# An antibody Fv against ycf53, substitution by substitution

The binder covers a surface made mostly of loops, where aromatic and aliphatic side chains mix with charged and polar ones. That surface belongs to ycf53, an uncharacterized protein from Cyanidium caldarium.

Target sequence: MNRIRFISLILNLDSCDSNIQEYSRLAYVHDLNKLMDENFVSLLLIILKLAKNSKRLQPTYHNVYLFNLLKSYALSEIDGYVLGHFSRGFVNTLMHYKNAQYETLESLLSANNFFEANKFTQQILLELAGEQSKQRNWMYFTDVHSINHQSVSDLNHLWELYSQGNFGFSIQKRIWISVNKNWKKFWKKIGWINSNSKWLKYPGEFMWAVNAPPGHLPLFNQLRGVYVLEFIFDYYL

Starting Fv: VH: QVQLVQSGAEVKKPGASVKVSCETSGYTFTSYGISWVRQAPGHGLEWMGWISATSGDTNYAQKLQGRVTMTTDTSTSTAYMELRSLRSDDTAVYYCARDELVSENDFDYWGQGTLVTVSS VL: DIQMTQSPSSVSASVGDRVTITCRASQGISSWLAWFQHKPGKAPKLLIYSASSLQSGVPSRFSGSGSGTDFTLTISSLQPEDFATYYCQQWHNYPLTFGQGTRLEIK

Computed backbone of the complex, before any changes:
């Protein structure tokens, strides 16, 4: 990996459609540390600002990971100046999400705080489902029809991007279809029930890290029935 | 006001069954589960299992598997616990408690308790 | 199953005293532990959840600490209404398990 290749990858100029998830997890960390110094970090952040202003930059598994890694190297003086242009969060800034709560969700996801990100995702869904769901603190099966399609898509996009494609309702849907929509096989495959087909105890038996089974997060309270989750899979994704 | 009101004390012979009710009010019954906890005389608290008021799913303590059945009636916001093949060591005070199941579990509200006495 | 061991089994104390009760899990439970107060003829009452979070309506003289396997409940200035049996309870794994209890008695 050289500096030109790094710039190309973070700007999404590389047309390689290989396994970006594998590429992000397996190849980069050791090699990237060799490229980083204060001057190169400053240059990359300036280039990212210019690319943002040109409206050509789109978030990918790849550049979300690289941007988070870049932040770990920024000195406080330079970091405060340059990263201020992404103060709403990298994805929120590029996608112009309207819901301010998605800035908080992105902050939690970017910090790998999946436990709090999951709790906050449940709060967002309740608010999207309407005042009655918000007041009850859970979603009645008819309330799901009130949720805006784009809001679910945006929520899912954040989960996919910050988990390198391991989490999100879209990943869960893919797995659900792969088991012929069999709910028990689905729960086992995403790791919500154990080998004895018993539900895991929240929160201690769930995994709050990117190495959890594919589709493990976000959680949904499946013990209130499957209708809401099935509706999300069938109609919003 | 969240409230859980249990059925009255019962005296049973060994081999019989008992069914304890837990009528809830002051919250949306189907947004929570119900856990059952018992305390034998001179002993500590023992978790028996839970039931989801929405899905009917249960999780029983392995010690009681095969002897316990938990059910709900959403029309009356009432949970039930039935313990079969009673033995003298099943003499205890039985409690129901509100349980958020797949959220932070804190047993925030409890019923008043139901004494079940099993005497030969 | 995760065994929860409390100590001491009983404590004699006076009003105004500081009392500490400990709870040990047989394996790591992170911070997924609750403390309950139980008086004869009454339902158990939740005091502390998630090892250190005070339940709404519980006096601030109650506090919890610890993580992993070792946990404590502290009452900073004992009041007459605090004489009861106290239980820790893990909610990391099923089955949920309680400690054997610590009886707090008036001296």
């Amino acid at each position: 990996m050289n500096r030109i290749r790094f710039i190309s990858l973070i700007l999404n100029l590389d047309s390689c459609d290989s396994n970006i998830q594998e590429y992000s997890r397996l190849a980069y960390v050791h090699d990237l540390n060799k490229l980083m110094d204060e001057n190169f970090v400053s240059l990359l952040l300036i280039i990212l600002k210019l690319a943002k202003n040109s409206k050509r930059l789109q978030p990918t598994y790849h550049n979300v990971y690289l941007f988070n890694l870049l932040k770990s190297y920024a000195l406080s003086e330079i970091d405060g100046y340059v990263l201020g242009h992404f103060s709403r969060g990298f994805v929120n800034t590029l996608m112009h999400y309207k819901n301010a709560q998605y800035e908080t969700l992105e902050s939690l996801l970017s910090a790998n705080n999946f436990f709090e990100a999951n709790k906050f995702t449940q709060q967002i869904l309740l608010e999207l489902a309407g005042e009655q769901s918000k007041q009850r603190n859970w979603m009645y099966f008819t309330d799901v029809h009130s949720i805006n399609h784009q809001s679910v898509s945006d929520l899912n996009h954040l989960w996919e991007l910050y988990s390198q494609g391991n989490f999100g309702f879209s990943i869960q849907k893919r797995i659900w279809i792969s088991v012929n929509k069999n709910w028990k096989k689905f729960w086992k495959k995403i790791g919500w029930i154990n080998s004895n087909s018993k539900w895991l105890k929240y929160p201690g038996e769930f995994m709050w890290a990117v190495n959890a089974p594919p589709g493990h997060l976000p959680l949904f309270n499946q013990l209130r029935g499957v209708y809401v989750l099935e509706f999300i899979f069938d109609y919003y994704l | 006001q969240v409230q859980l009101v249990q059925s009255g004390a019962e005296v049973k012979k060994p081999g019989a069954s008992v069914k304890v009710s837990c009528e809830t009010s002051g919250y949306t019954f189907t947004s929570y589960g119900i856990s059952w906890v018992r305390q034998a005389p001179g002993h500590g608290l023992e978790w028996m299992g839970w039931i989801s008021a929405t899905s009917g799913d249960t999780n029983y303590a392995q010690k009681l598997q095969g002897r316990v059945t938990m059910t709900t009636d959403t029309s009356t916001s009432t949970a039930y616990m039935e313990l079969r093949s009673l033995r003298s060591d099943d003499t205890a005070v039985y409690y129901c408690a509100r349980d958020e199941l797949v959220s932070e579990n804190d047993f925030d509200y409890w019923g008043q308790g139901t004494l079940v006495t099993v005497s030969s | 199953d995760i065994q929860m061991t409390q100590s001491p089994s009983s404590v004699s104390a006076s009003v105004g005293d500081r009392v500490t009760i400990t709870c040990r899990a047989s394996q790591g439970i992170s911070s997924w532990l609750a403390w309950f107060q139980h008086k004869p003829g009454k339902a158990p009452k939740l005091l502390i959840y998630s090892a250190s979070s005070l339940q709404s309506g519980v006096p601030s003289r109650f506090s919890g600490s610890g993580s992993g396997t070792d946990f404590t409940l502290t009452i900073s200035s004992l009041q007459p209404e605090d004489f009861a049996t106290y239980y820790c309870q893990q909610w990391h794994n099923y089955p949920l398990t309680f400690g054997q209890g610590t009886r707090l008695e008036i001296k």

All structures and changes in binding here come from computation, not measurement. Numbering runs sequentially along each chain, with binder residues marked VH or VL. Each mutant is built on and compared with the reference, the best design so far.

## 1. VL N to D at position 93

With N to D at position 93, in CDR-L3, computed binding goes down. An amide becomes a negative charge, but neither Fv can be placed reliably on the target, so contacts offer no explanation. The start remains the reference.

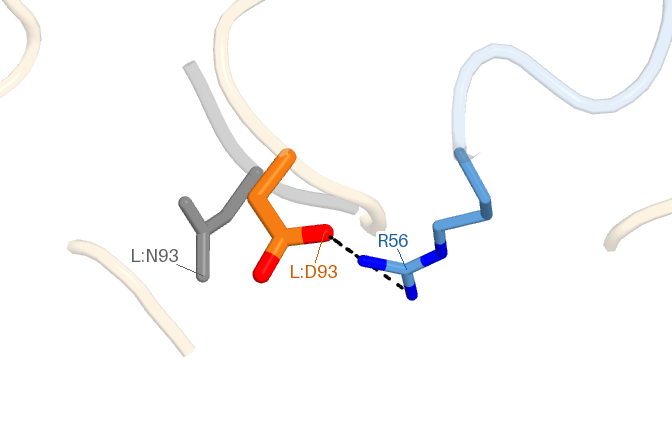
VL N to D at position 93 is shown with target R56, the old binder overlaid on the new pose (old side chain gray, new orange, target blue). In every panel, a dashed line is a polar contact in that particular model; the text goes by what most predictions agree on, which may be fewer bonds.

## 2. VH V to F at position 102

Substituting V to F at position 102, in CDR-H3, is computed to be highly favorable. The Fv previously had no dependable placement; now the ring rests against target Y202, F206, F220 and N221. The longer side chain probably reaches an aromatic patch that valine cannot. This mutant becomes the reference.

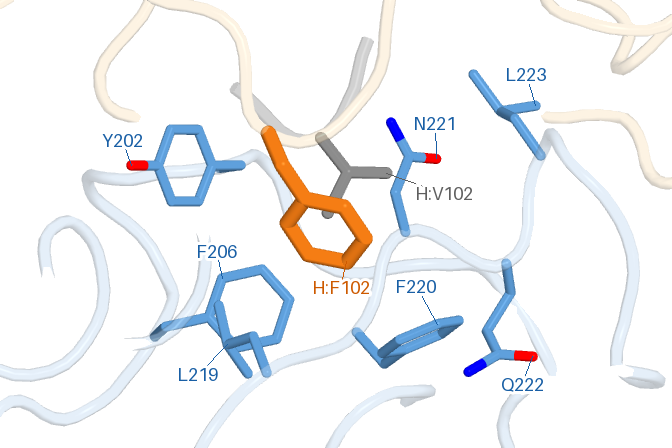
VH V to F at position 102 appears with target Y202, F206, F220 and N221.

## 3. VH S to N at position 55

The mutant with S to N at position 55, in CDR-H2, is expected to be a weaker binder. Serine has no stable partner, and asparagine only grazes target Q222. Contacts form elsewhere, but VH L101 loses its backbone hydrogen bond to target N221, which may contribute. Serine stays.

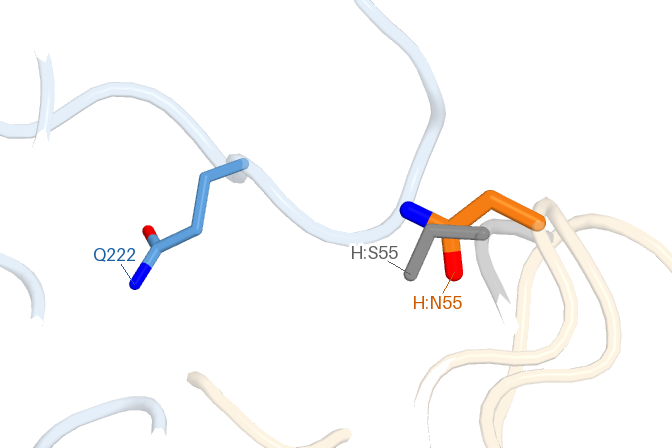
VH S to N at position 55 is drawn beside target Q222.

## 4. VH T to Q at position 58

Computed binding probably goes down with T to Q at position 58, in CDR-H2. The threonine backbone hydrogen-bonds to target K198, whereas glutamine hardly meets it. VH T54 and L101 also lose hydrogen bonds to target L223 and N221, respectively, suggesting that the loops sit less well. The reference is unchanged.

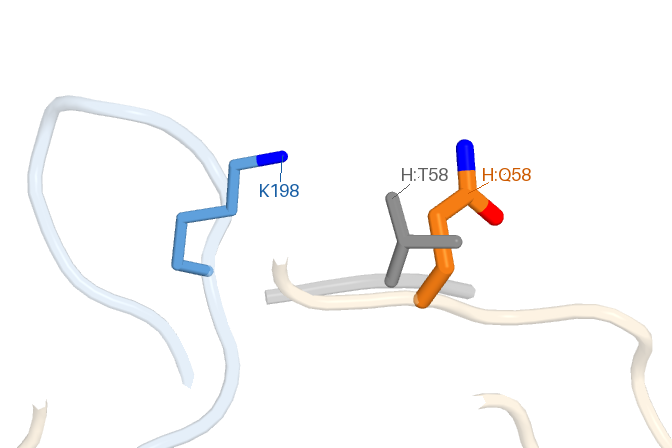
VH T to Q at position 58 is shown with target K198.

## 5. VH S to Y at position 55

S to Y at position 55 leaves computed binding about level. Unlike serine, tyrosine lies against target W187, Q222, G225 and V226, hydrogen-bonding to the backbones of Q222 and V226. However, neighboring VH T54 stops packing against target L223 and R224, so gains and losses may cancel. Tyrosine is not kept.

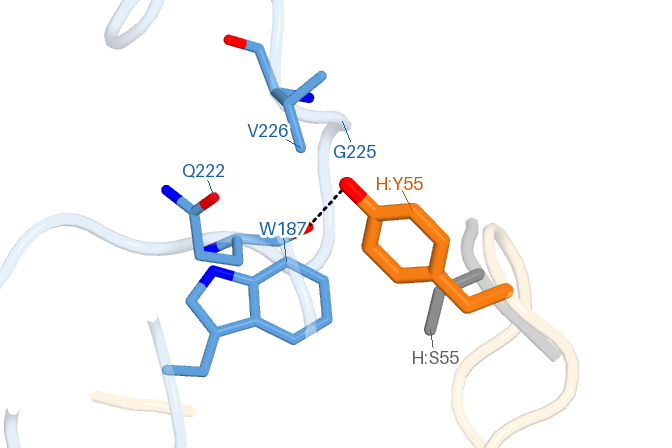
VH S to Y at position 55 appears with target W187, Q222, G225 and V226.

## 6. VH S to L at position 55

S to L at position 55 is computed to be slightly favorable. Leucine meets target W199, Q222 and L223 where serine had no lasting contact, although VH F102 parts from target F220. A medium-sized nonpolar group seems to suit this largely hydrophobic spot better than an amide or a bulky ring. This is the new reference.

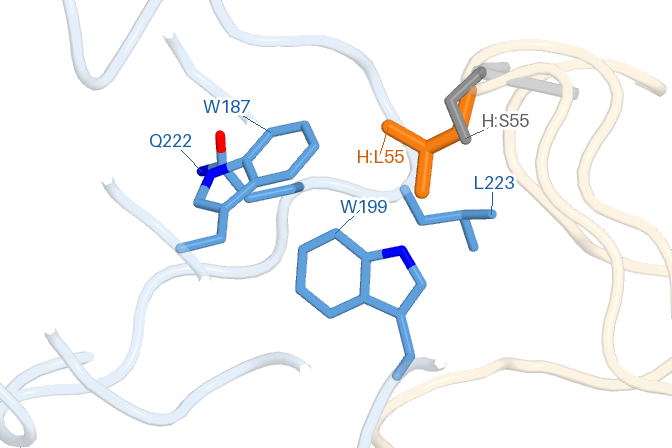
VH S to L at position 55 is drawn with target W187, W199, Q222 and L223.

## 7. VL W to F at position 32 and H to D at position 92

Together, W to F at position 32 (CDR-L1) and H to D at position 92 (CDR-L3) are computed to be unfavorable. Phenylalanine retains tryptophan's contacts with target F115 and P203 and adds G204. Histidine rested on target G204, while aspartate only skims K201, G204 and E205. An acid near target E205 may be costly, as may the lost salt bridge between VH D57 and target K184. Neither substitution can be blamed alone, and both are dropped.

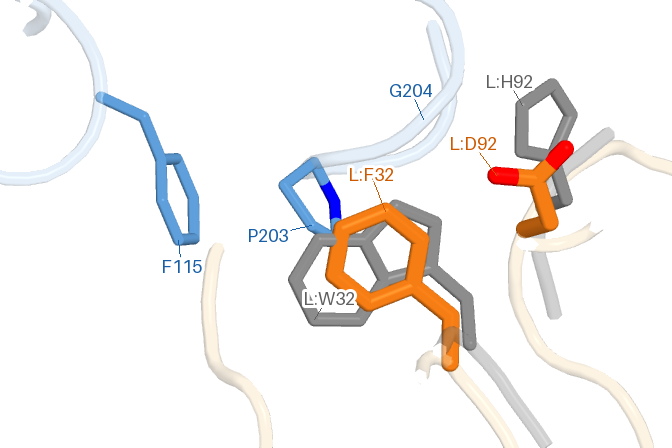
VL W to F at position 32 and H to D at position 92 appear with target F115, P203 and G204.

## 8. VH T to W at position 58

With T to W at position 58, the Fv is expected to bind about as well as before. Both residues hydrogen-bond to target K198 through their backbone, a bond that glutamine lacked. The main chain may therefore matter more here than side-chain size. Threonine stays.

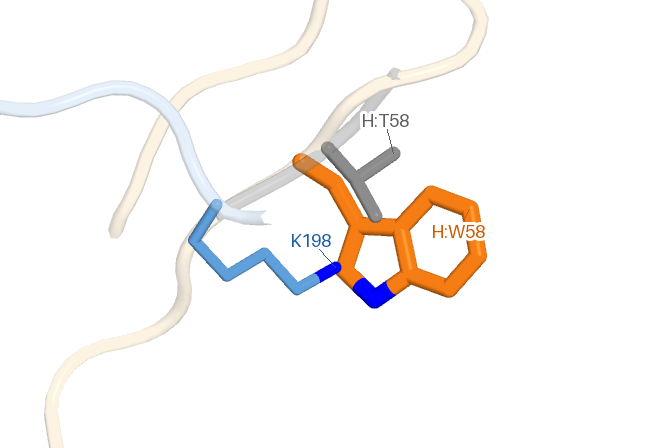
VH T to W at position 58 is shown beside target K198.

## 9. VH F to Q at position 102 and VL H to S at position 92

Computed binding hardly moves when VH F to Q at position 102 accompanies VL H to S at position 92. In the current reference, phenylalanine contacts target W199, N221 and L223. Glutamine instead lies against target Y202 and F206 and hydrogen-bonds to the L200 and Y202 backbones. Serine replaces histidine's packing against target G204 with a hydrogen bond between backbones. A long polar residue may thus stand in for the ring, though the two effects could offset each other. Neither substitution is retained.

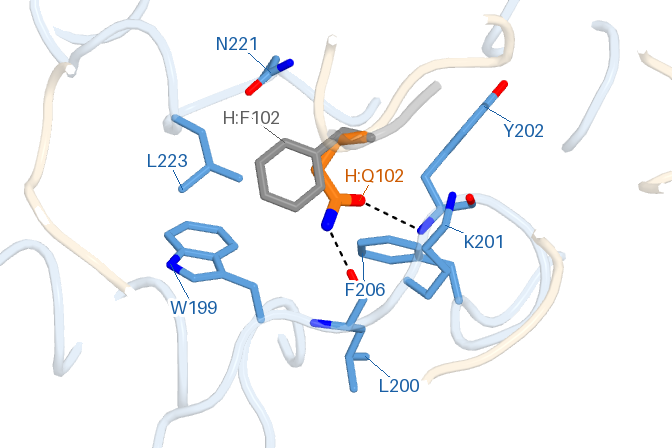
VH F to Q at position 102 is drawn with target W199, L200, Y202, F206, N221 and L223.

## 10. VH T to Y at position 54 and VL H to N at position 92

Pairing VH T to Y at position 54, in CDR-H2, with VL H to N at position 92 makes computed binding go up slightly. Tyrosine keeps threonine's contact with target R224 and extends to G225. Asparagine trades histidine's contact with target G204 for a main-chain hydrogen bond to the E205 backbone, and VH L101 gains contact with target W199. Either substitution could be responsible, and both enter the reference.

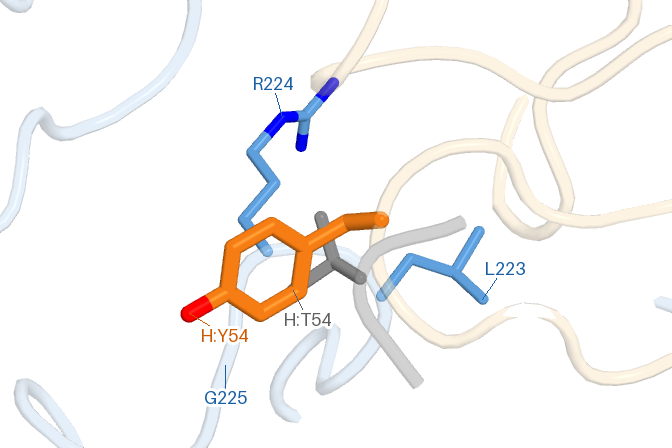
VH T to Y at position 54 appears with target L223, R224 and G225.

## 11. VH Y to D at position 54

Y to D at position 54 is computed to be roughly neutral. Aspartate gives up the ring's contacts with target R224 and G225 and merely brushes L223. Those contacts appear dispensable, which hints, without proving, that VL N92 mattered more in the preceding pair. The reference keeps tyrosine.

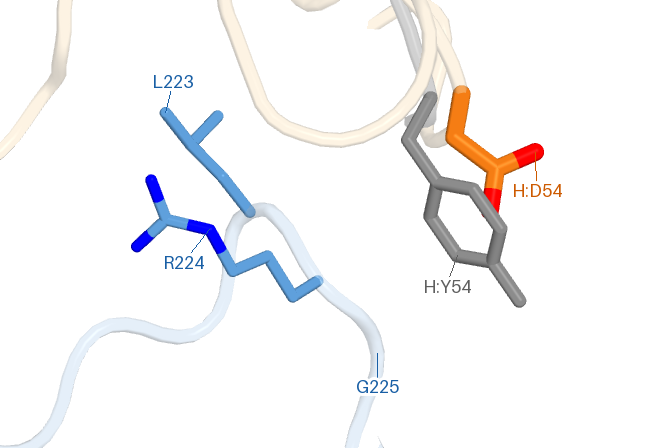
VH Y to D at position 54 is shown with target L223, R224 and G225.

## 12. VH D to E at position 57 and L to M at position 101

The mutant with D to E at position 57 (CDR-H2) and L to M at position 101 (CDR-H3) is expected to be a comparable binder. Aspartate leans on and hydrogen-bonds to target W199, while the longer glutamate makes only glancing contact with K184, S197 and W199. Methionine preserves leucine's contacts with target W199 and L223 and adds F206, which VH F102 loses. Contacts seem to be redistributed more than improved, and the reference stands.

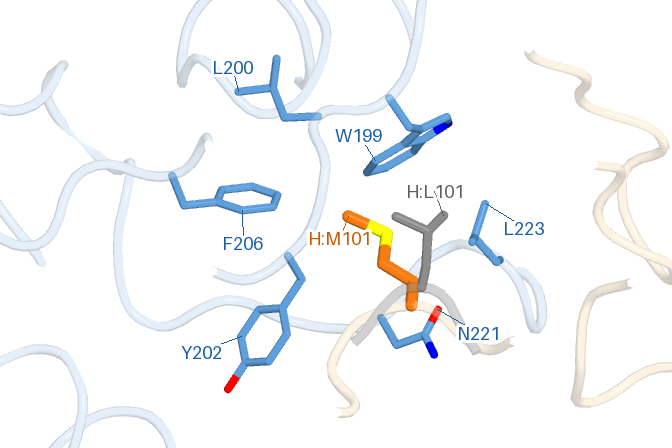
VH L to M at position 101 is drawn with target residues including W199, F206 and L223.

## 13. VH L to W at position 101 and VL W to F at position 91

Combining VH L to W at position 101 with VL W to F at position 91, in CDR-L3, leaves computed binding much the same. The new tryptophan keeps leucine's target partners, W199 and L223, and adds packing with L200 and a hydrogen bond to its backbone. The smaller VL ring holds target P203 but loses K201. A gain in one chain may balance a loss in the other; neither substitution is carried forward.

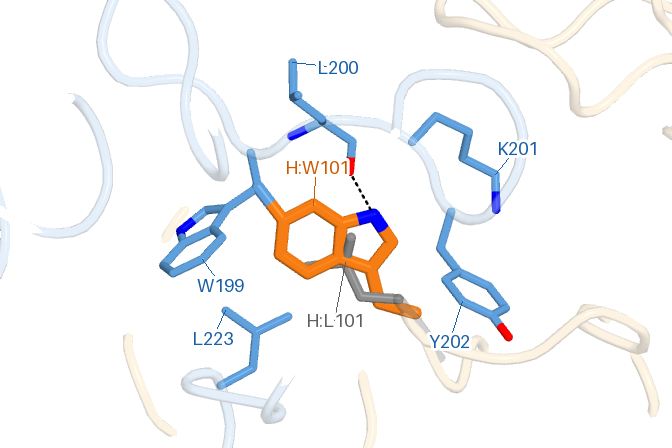
VH L to W at position 101 appears with target residues including W199, L200 and L223.

## 14. VH T to F at position 28

T to F at position 28, in CDR-H1, has little effect on computed binding. Both side chains rest against target W138, and the ring finds no further partner, so the extra bulk apparently adds little. Threonine stays.

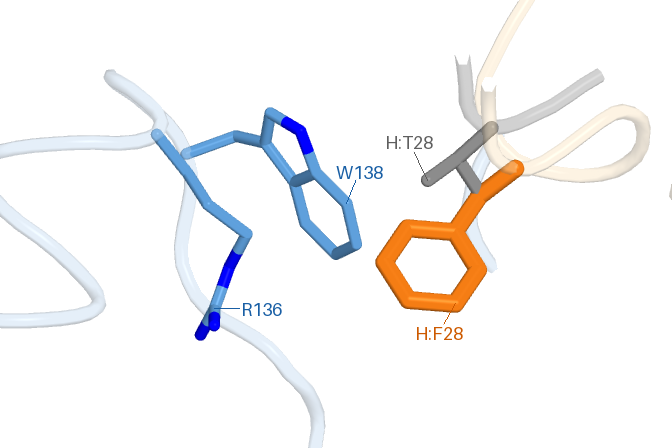
VH T to F at position 28 is shown with target R136 and W138.

## The resulting design and what the predictions favor

Mutant 10 is the overall best, carrying VH Y54, L55 and F102 and VL N92. It is expected to be a far stronger binder than the start, and its interface is modelled with moderate confidence.

Final Fv: VH: QVQLVQSGAEVKKPGASVKVSCETSGYTFTSYGISWVRQAPGHGLEWMGWISAYLGDTNYAQKLQGRVTMTTDTSTSTAYMELRSLRSDDTAVYYCARDELFSENDFDYWGQGTLVTVSS VL: DIQMTQSPSSVSASVGDRVTITCRASQGISSWLAWFQHKPGKAPKLLIYSASSLQSGVPSRFSGSGSGTDFTLTISSLQPEDFATYYCQQWNNYPLTFGQGTRLEIK

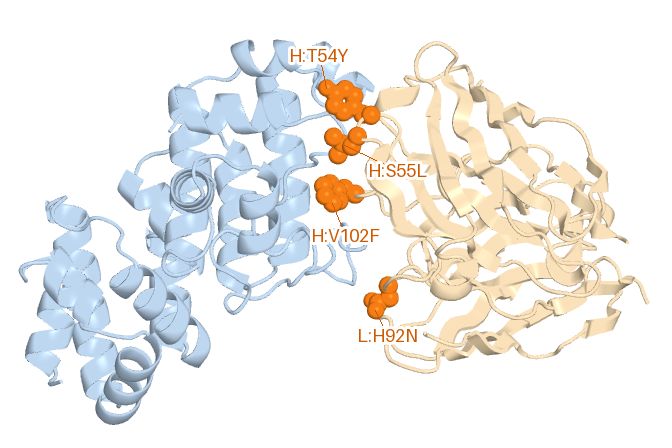
The whole complex shows the target in pale blue and the binder in pale orange, with side chains that differ from the start as orange spheres.

Above all, the predictions favor a side chain at VH 102 that can reach the patch around target Y202 and F206. Phenylalanine gives the one large computed gain, and glutamine may also serve. Nearby, they favor nonpolar contact around target W199 and L223: leucine has a slight edge at VH 55, while VH 101 appears to accept several hydrophobic sizes.

The modelled interface also pairs VH E100, E104 and D106 with target R224, K119 and K201 in salt bridges, and spreads VL W32, W91 and Y94 over target F115, L200, K201 and P203, though none of these is tested alone. Backbone hydrogen bonds from VH 58 to target K198 and from a neutral polar VL 92 to target E205 seem worth preserving.

The predictions disfavor asparagine at VH 55, VL F32 combined with D92, VL D93 in the starting background, and probably glutamine at VH 58. Larger rings at VH 28, 55 and 58 bring no computed benefit, so each new contact should be weighed against what it displaces.